# Editing a minibinder against a bacterial DUF2442 protein

The target is a bacterial DUF2442 domain-containing protein, or possibly one domain of it.

Target sequence: MNTANRPESRIKDVRVTEDTITANLVDGRTISVPLVWSWRLAEATPEQRANYEIIGDGQGVHWPDIDEDISAEGMLHGTPAPRPKRKPVVKAA

Starting design: SIKFIFYLNGVDLTDEHKEIIKKAALEYVKVGYFYFIDSKGITYRVMIDFYDKIMKLFIYRKNQ

Folding the sequences together gives this model.
């Protein structure tokens, strides 16, 4: 019986270049995806790309200037998100 | 059947609001996120991570 669990995919930091988004994981792994997967990051300035925060104890990254989020699991198995035509807002009653 | 897991990042939500958010997450799963405005006018950002019938919802207050 194997009692060991697979390490969680928790992001330590990210780097955005002209063609990739790279996340360094807490366990030492590195994940890279094409920048064009995120139209918001692709259109962002270097300053906006650098201004991020780690959320969900490393399970995701949020860029407040451009309202973009990427999860560690999404980088591992996600696909490019379509550009929404309207801001997705839901109000309580 | 889809399993929902809430990851609340410094926020506290009622069961009623959680049910509204679950329904919205199904609508916006392809978008990957949405903003939720509660009955007090507080805005939250909800990030959707859906894989293998598990929907993880990361929710944090939209602060300056």
């Amino acid at each position: 019986m194997n009692t060991a669990n697979r390490p969680e995919s928790r992001i330590k930091d990210v780097r955005v270049t002209e063609d990739t988004i790279t996340a360094n994981l807490v366990d030492g792994r590195t994940i890279s995806v094409p920048l064009v997967w995120s139209w918001r990051l692709a259109e962002a300035t270097p300053e906006q790309r650098a201004n991020y925060e780690i959320i969900g104890d490393g399970q995701g990254v949020h860029w407040p200037d451009i309202d973009e989020d990427i999860s560690a699991e999404g980088m591992l198995h996600g696909t490019p998100a379509p550009r929404p035509k309207r801001k997705p807002v839901v109000k309580a009653a | 059947s889809i399993k929902f897991i809430f990851y609340l990042n410094g926020v506290d939500l009622t069961d009623e609001h959680k049910e509204i958010i679950k329904k919205a997450a199904l609508e916006y799963v392809k978008v990957g996120y949405f903003y939720f405005i509660d009955s007090k006018g507080i805005t939250y950002r909800v990030m959707i991570d859906f894989y293998d019938k598990i929907m993880k919802l990361f929710i944090y207050r939209k602060n300056q």

The starting design is a 64-residue minibinder that has no reliably predicted position on the target. Every structure and binding outcome here comes from a prediction model, and none has been measured.

1. Y35A comes out ahead in the prediction and becomes the working design. The binder now settles into place: A35, on its second strand, makes backbone hydrogen bonds with target P88 and V90 and rests against V89. With no earlier pose to compare, it is unclear why the smaller side chain helps.

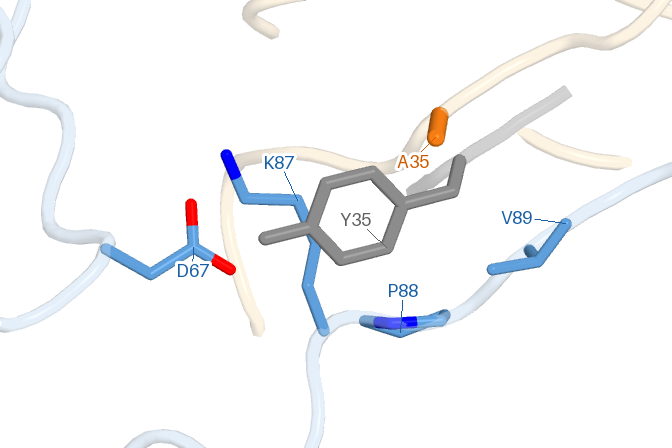
Y35A near target D67, K87, P88 and V89, with the old side chain gray, the new one orange and target residues blue. Here and below, any dashes link polar atoms that lie close in one sampled model; only those that persist from model to model count as bonds in the text.

2. I20R+F36I+K56E falls far behind in the prediction. Binder I20, on the helix, and F36, on the second strand, had both touched target A92, with F36 also covering V90. K56, on the fourth strand, had formed a salt bridge with target E73. The pose becomes uncertain, and either disturbed packing or the reversed charge could be responsible.

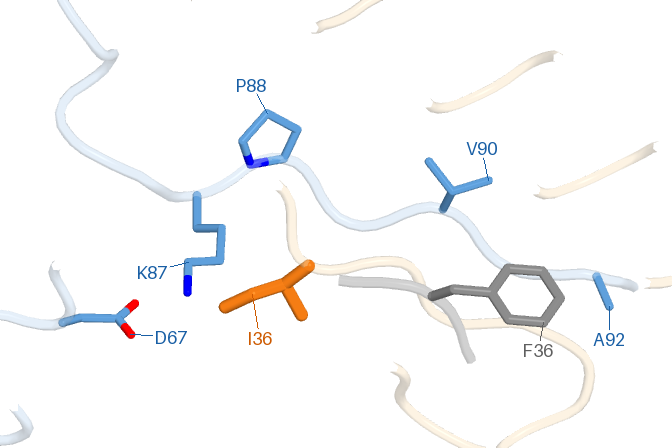
F36I, with the variant overlaid on the earlier pose, near target P88, V90 and A92.

3. K56N is predicted to weaken binding. Neutral asparagine cannot keep the lysine's salt bridge to target E73, and the binder no longer has a dependable placement. That charge pair probably helps anchor it.

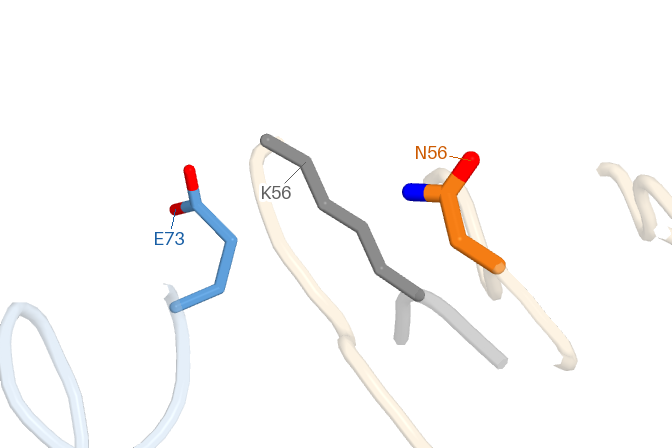
K56N beside target E73.

4. M47N also trails the working design in the prediction. On the third strand, methionine had lain against target I55, G60 and S71. A short, polar asparagine presumably cannot fill that space, and no clear pose remains.

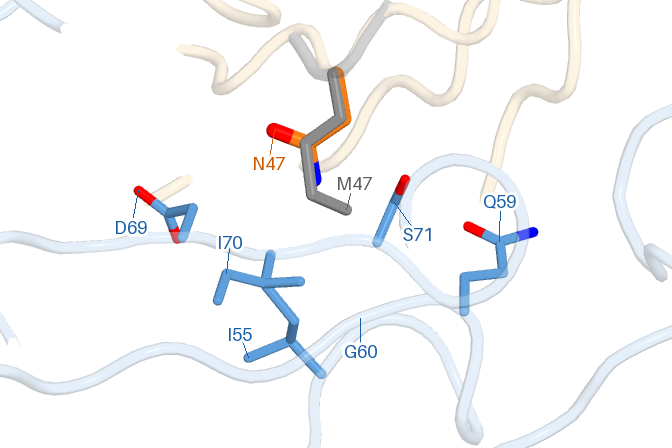
M47N, superimposed on the earlier pose, near target I55, G60 and S71.

5. With I20E+V31L+S39K, predicted binding is weaker and the placement is unresolved. On the binder's helix, I20 had met target A92, while V31 had nestled against P84 and P88 and made a backbone hydrogen bond to R83. The binder's loop residue S39 had only grazed A92. No single edit can be blamed.

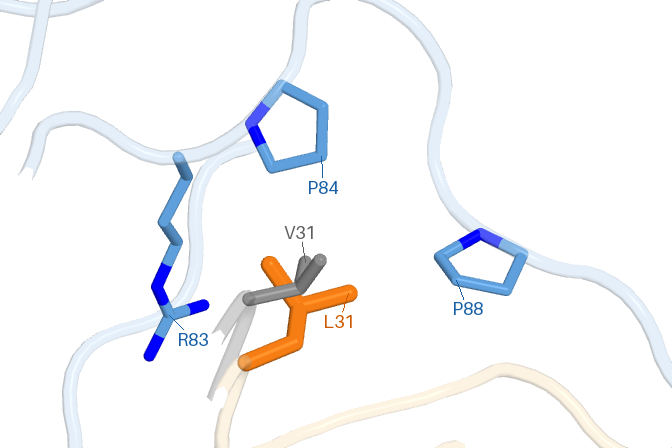
V31L beside target R83, P84 and P88.

6. Y33K comes out behind in the prediction. The second-strand tyrosine had hydrogen-bonded to target E68 and leaned on D69, R83, K87 and P88. Lysine gains salt bridges to E68 and D69, but loses touch with R83 and P88 and sits near the target's positive R40. Lost packing and repulsion may outweigh the new charge pairs.

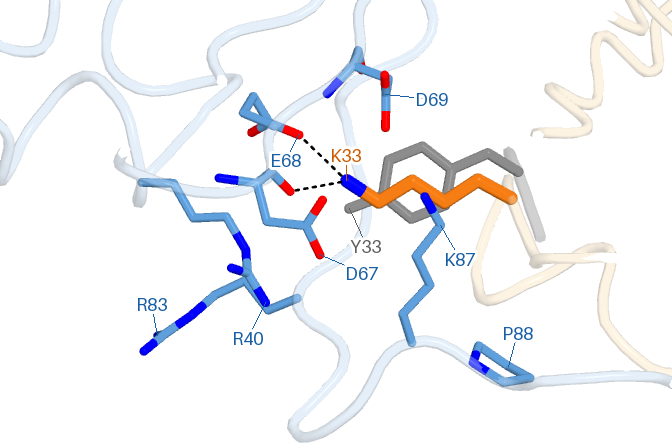
Y33K among target R40, E68, D69, R83, K87 and P88.

7. L8R is expected to weaken binding. This loop leucine had no consistent partner, whereas arginine forms a salt bridge with target D57. Elsewhere, binder N9 and D49 lose hydrogen bonds to target Q59 and H77, and binder F58 leaves target E73. The new attraction may come at the expense of the wider fit.

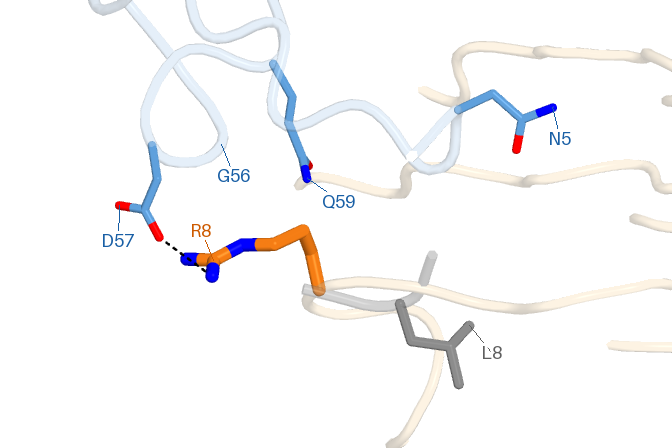
L8R near target N5, G56, D57 and Q59.

8. A35Y+F58R+Y60R comes out far ahead in the prediction and becomes the working design. The restored Y35 keeps the backbone pairing and adds a hydrogen bond to target D67. On the fourth strand, F58 had rested on target P7, Q59 and E73; R58 forms a salt bridge with E8, hydrogen-bonds to Q59 and touches S71. Nearby, Y60 had contacted target I55; R60 instead hydrogen-bonds to H62 and forms salt bridges with D67 and D69. The arginines appear to suit this acidic, polar surface, though this candidate cannot divide the credit among its edits.

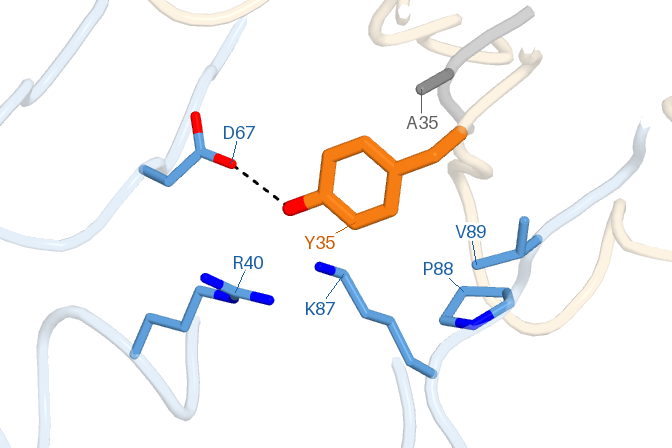
A35Y near target R40, D67, K87, P88 and V89.

9. Y28T is predicted to weaken binding greatly. From the binder's helix, tyrosine had reached target P88 and V90, while threonine makes no lasting contact. Covering this nonpolar patch seems to take a large side chain.

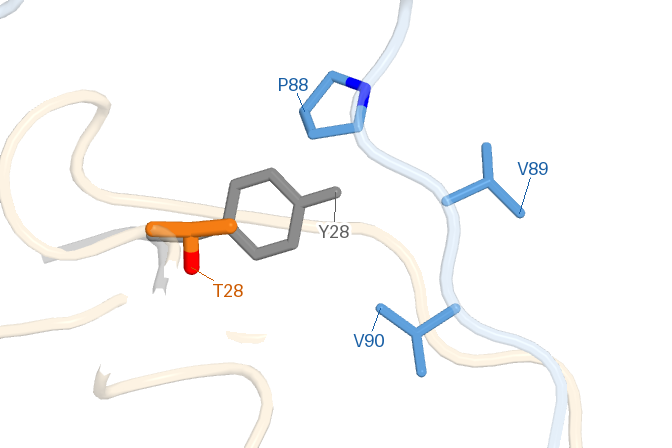
Y28T beside target P88, V89 and V90.

10. The prediction puts I20E+M47R+R60I far behind. E20 stays against target A92 and adds a hydrogen bond to the backbone of A93. R47 bonds to the backbone of target D69 but gives up methionine's packing with I70 and S71. I60 lacks the salt bridges to target D67 and D69, and binder K56 and R58 lose theirs to target E8. A new bridge from binder K62 to D67 apparently cannot offset these losses.

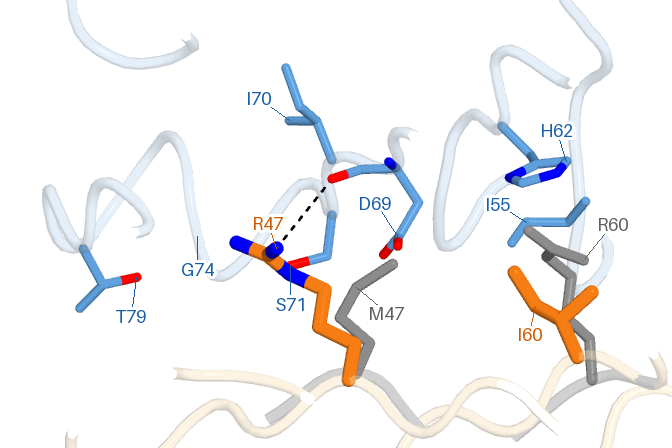
R60I and M47R near target I55, H62, D69, I70 and S71.

11. R60I alone sharply weakens predicted binding. Isoleucine can supply neither the hydrogen bond to target H62 nor the salt bridges to D67 and D69, and the model can no longer place the binder reliably. This points to R60 as a major anchor.

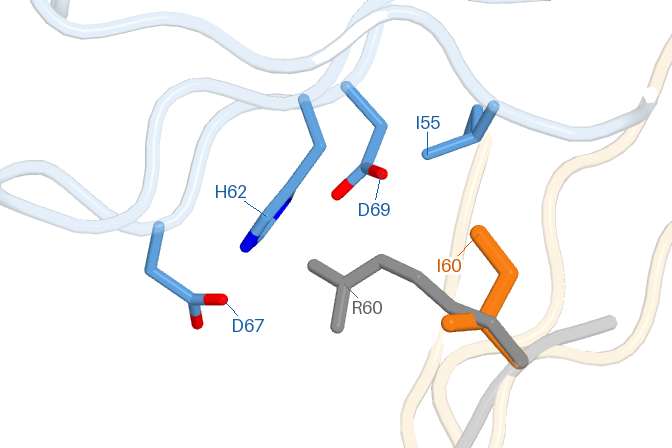
R60I near target I55, H62, D67 and D69.

12. D49H lands far behind in the prediction. The third-strand aspartate had hydrogen-bonded to target S71 and the backbone of G74 while touching E73. Histidine leaves the pose uncertain, perhaps because its bulkier ring cannot reproduce that bonding geometry.

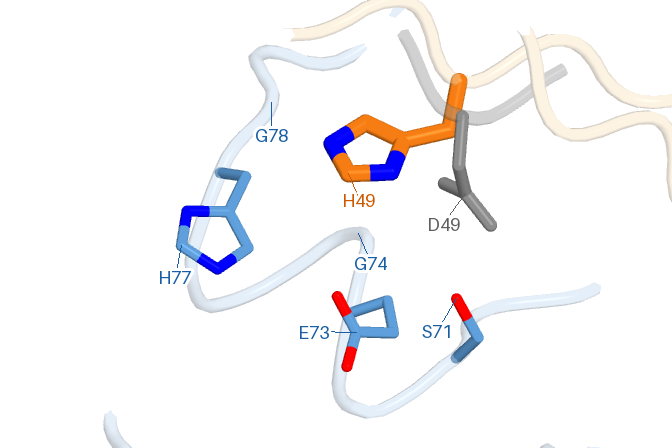
D49H beside target S71, E73, G74 and H77.

13. For D38L+D49H+K62H, modelled binding is much weaker, with no settled pose. Binder D38, on the second strand, and K62, in a loop, had only brushed target A92 and D67, respectively. D49H was damaging by itself and could explain the result, though the other edits may contribute.

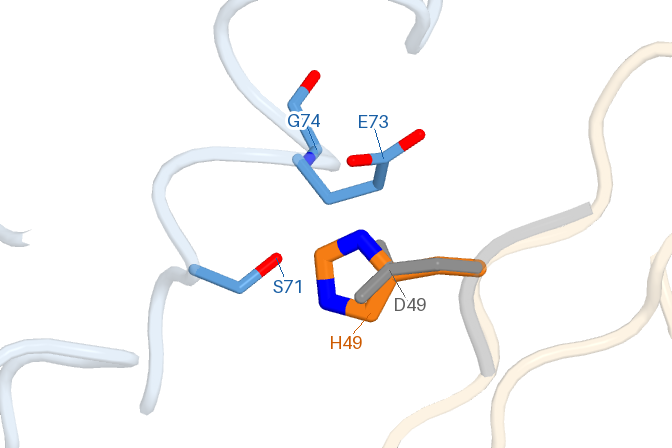
D49H, with the variant placed on the earlier pose, near target S71, E73 and G74.

14. R45K is predicted to strengthen binding and joins the working design. On the third strand, lysine keeps arginine's salt bridge to target D69 and hydrogen bond to the backbone of D67, but drops the bridge to E68. It remains near the target's positive R40, and binder Y35 and R60 lose some packing. The contacts do not explain the gain.

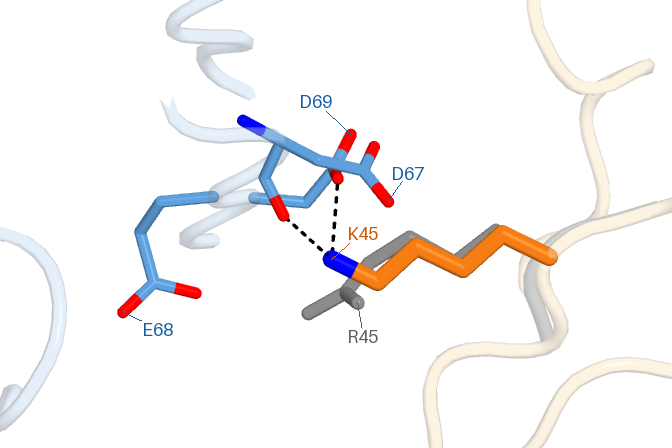
R45K beside target D67, E68 and D69.

15. Y35E comes out behind in the prediction. The backbone pairing survives, but tyrosine's hydrogen bonds to target R40 and D67 give way to a salt bridge with K87. Glutamate brings negative charge close to D67, and binder R60 loses its hydrogen bond to target H62. Either could contribute to the setback.

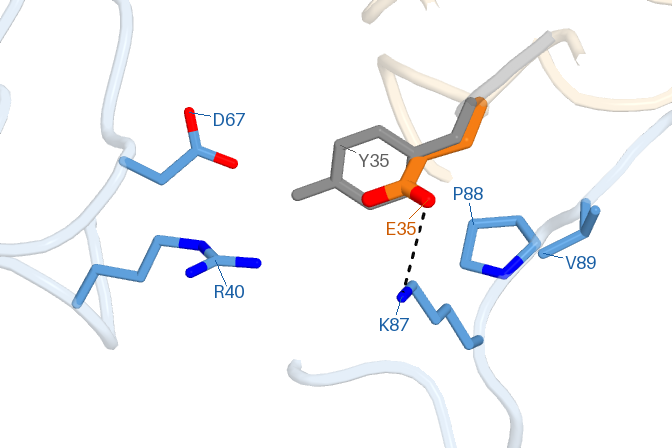
Y35E near target R40, D67, K87 and P88.

16. R58F weakens predicted binding by a wide margin. Phenylalanine still touches target Q59 and S71 but cannot make arginine's hydrogen bond to Q59. Binder D49 also loses its bond to S71 and sits near the like charge of target E73. R58 may therefore support its neighbor as well as making its own contacts.

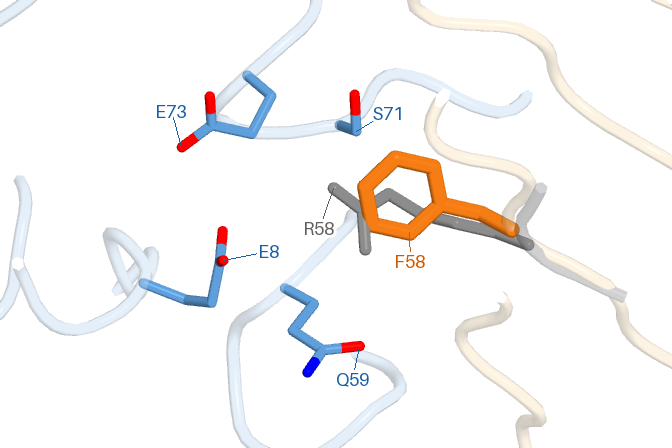
R58F among target E8, Q59, S71 and E73.

The best design overall is candidate 14, which differs from the start by R45K+F58R+Y60R. It comes out far ahead of the starting design in the prediction, and its interface is modelled with confidence.

Final design: SIKFIFYLNGVDLTDEHKEIIKKAALEYVKVGYFYFIDSKGITYKVMIDFYDKIMKLRIRRKNQ

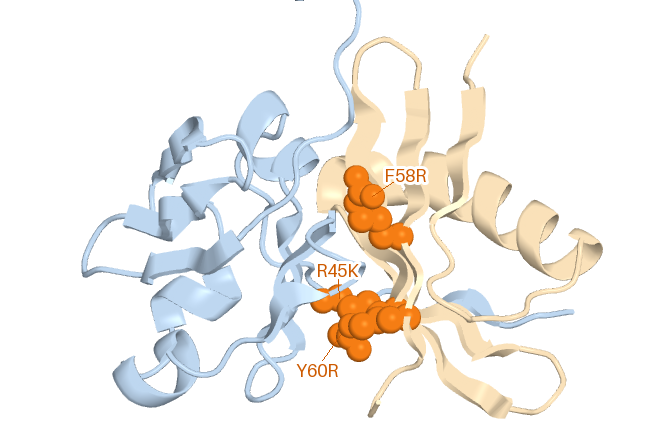
The final complex, with the target pale blue, the binder pale orange and the side chains changed by R45K+F58R+Y60R as orange spheres.

The predictions favor a binder that holds two regions of this target. Along the target's C-terminal stretch, binder Y35 and I37 pair backbone to backbone with P88, V90 and A92, while I20, A24, Y28, F34 and F36 supply nonpolar cover. Position 28 does much better with a large ring than with threonine. Position 35 is less clear-cut: alanine beats tyrosine in the starting design, but tyrosine beats glutamate in the final one.

On the target's acidic face, the predictions favor positive, hydrogen-bonding side chains on the binder: arginine at 60 for H62, D67 and D69, arginine at 58 for Q59, lysine at 56 for E8 and E73, and lysine at 45 for D69. Alongside them, they favor methionine at 47 for packing and a compact aspartate at 49 for target S71 and G74. They disfavor hydrophobic replacements for those arginines, histidine at 49 and negative charge beside target D67. They also disfavor buying a salt bridge with existing contacts, as happens at binder positions 8, 33 and 35.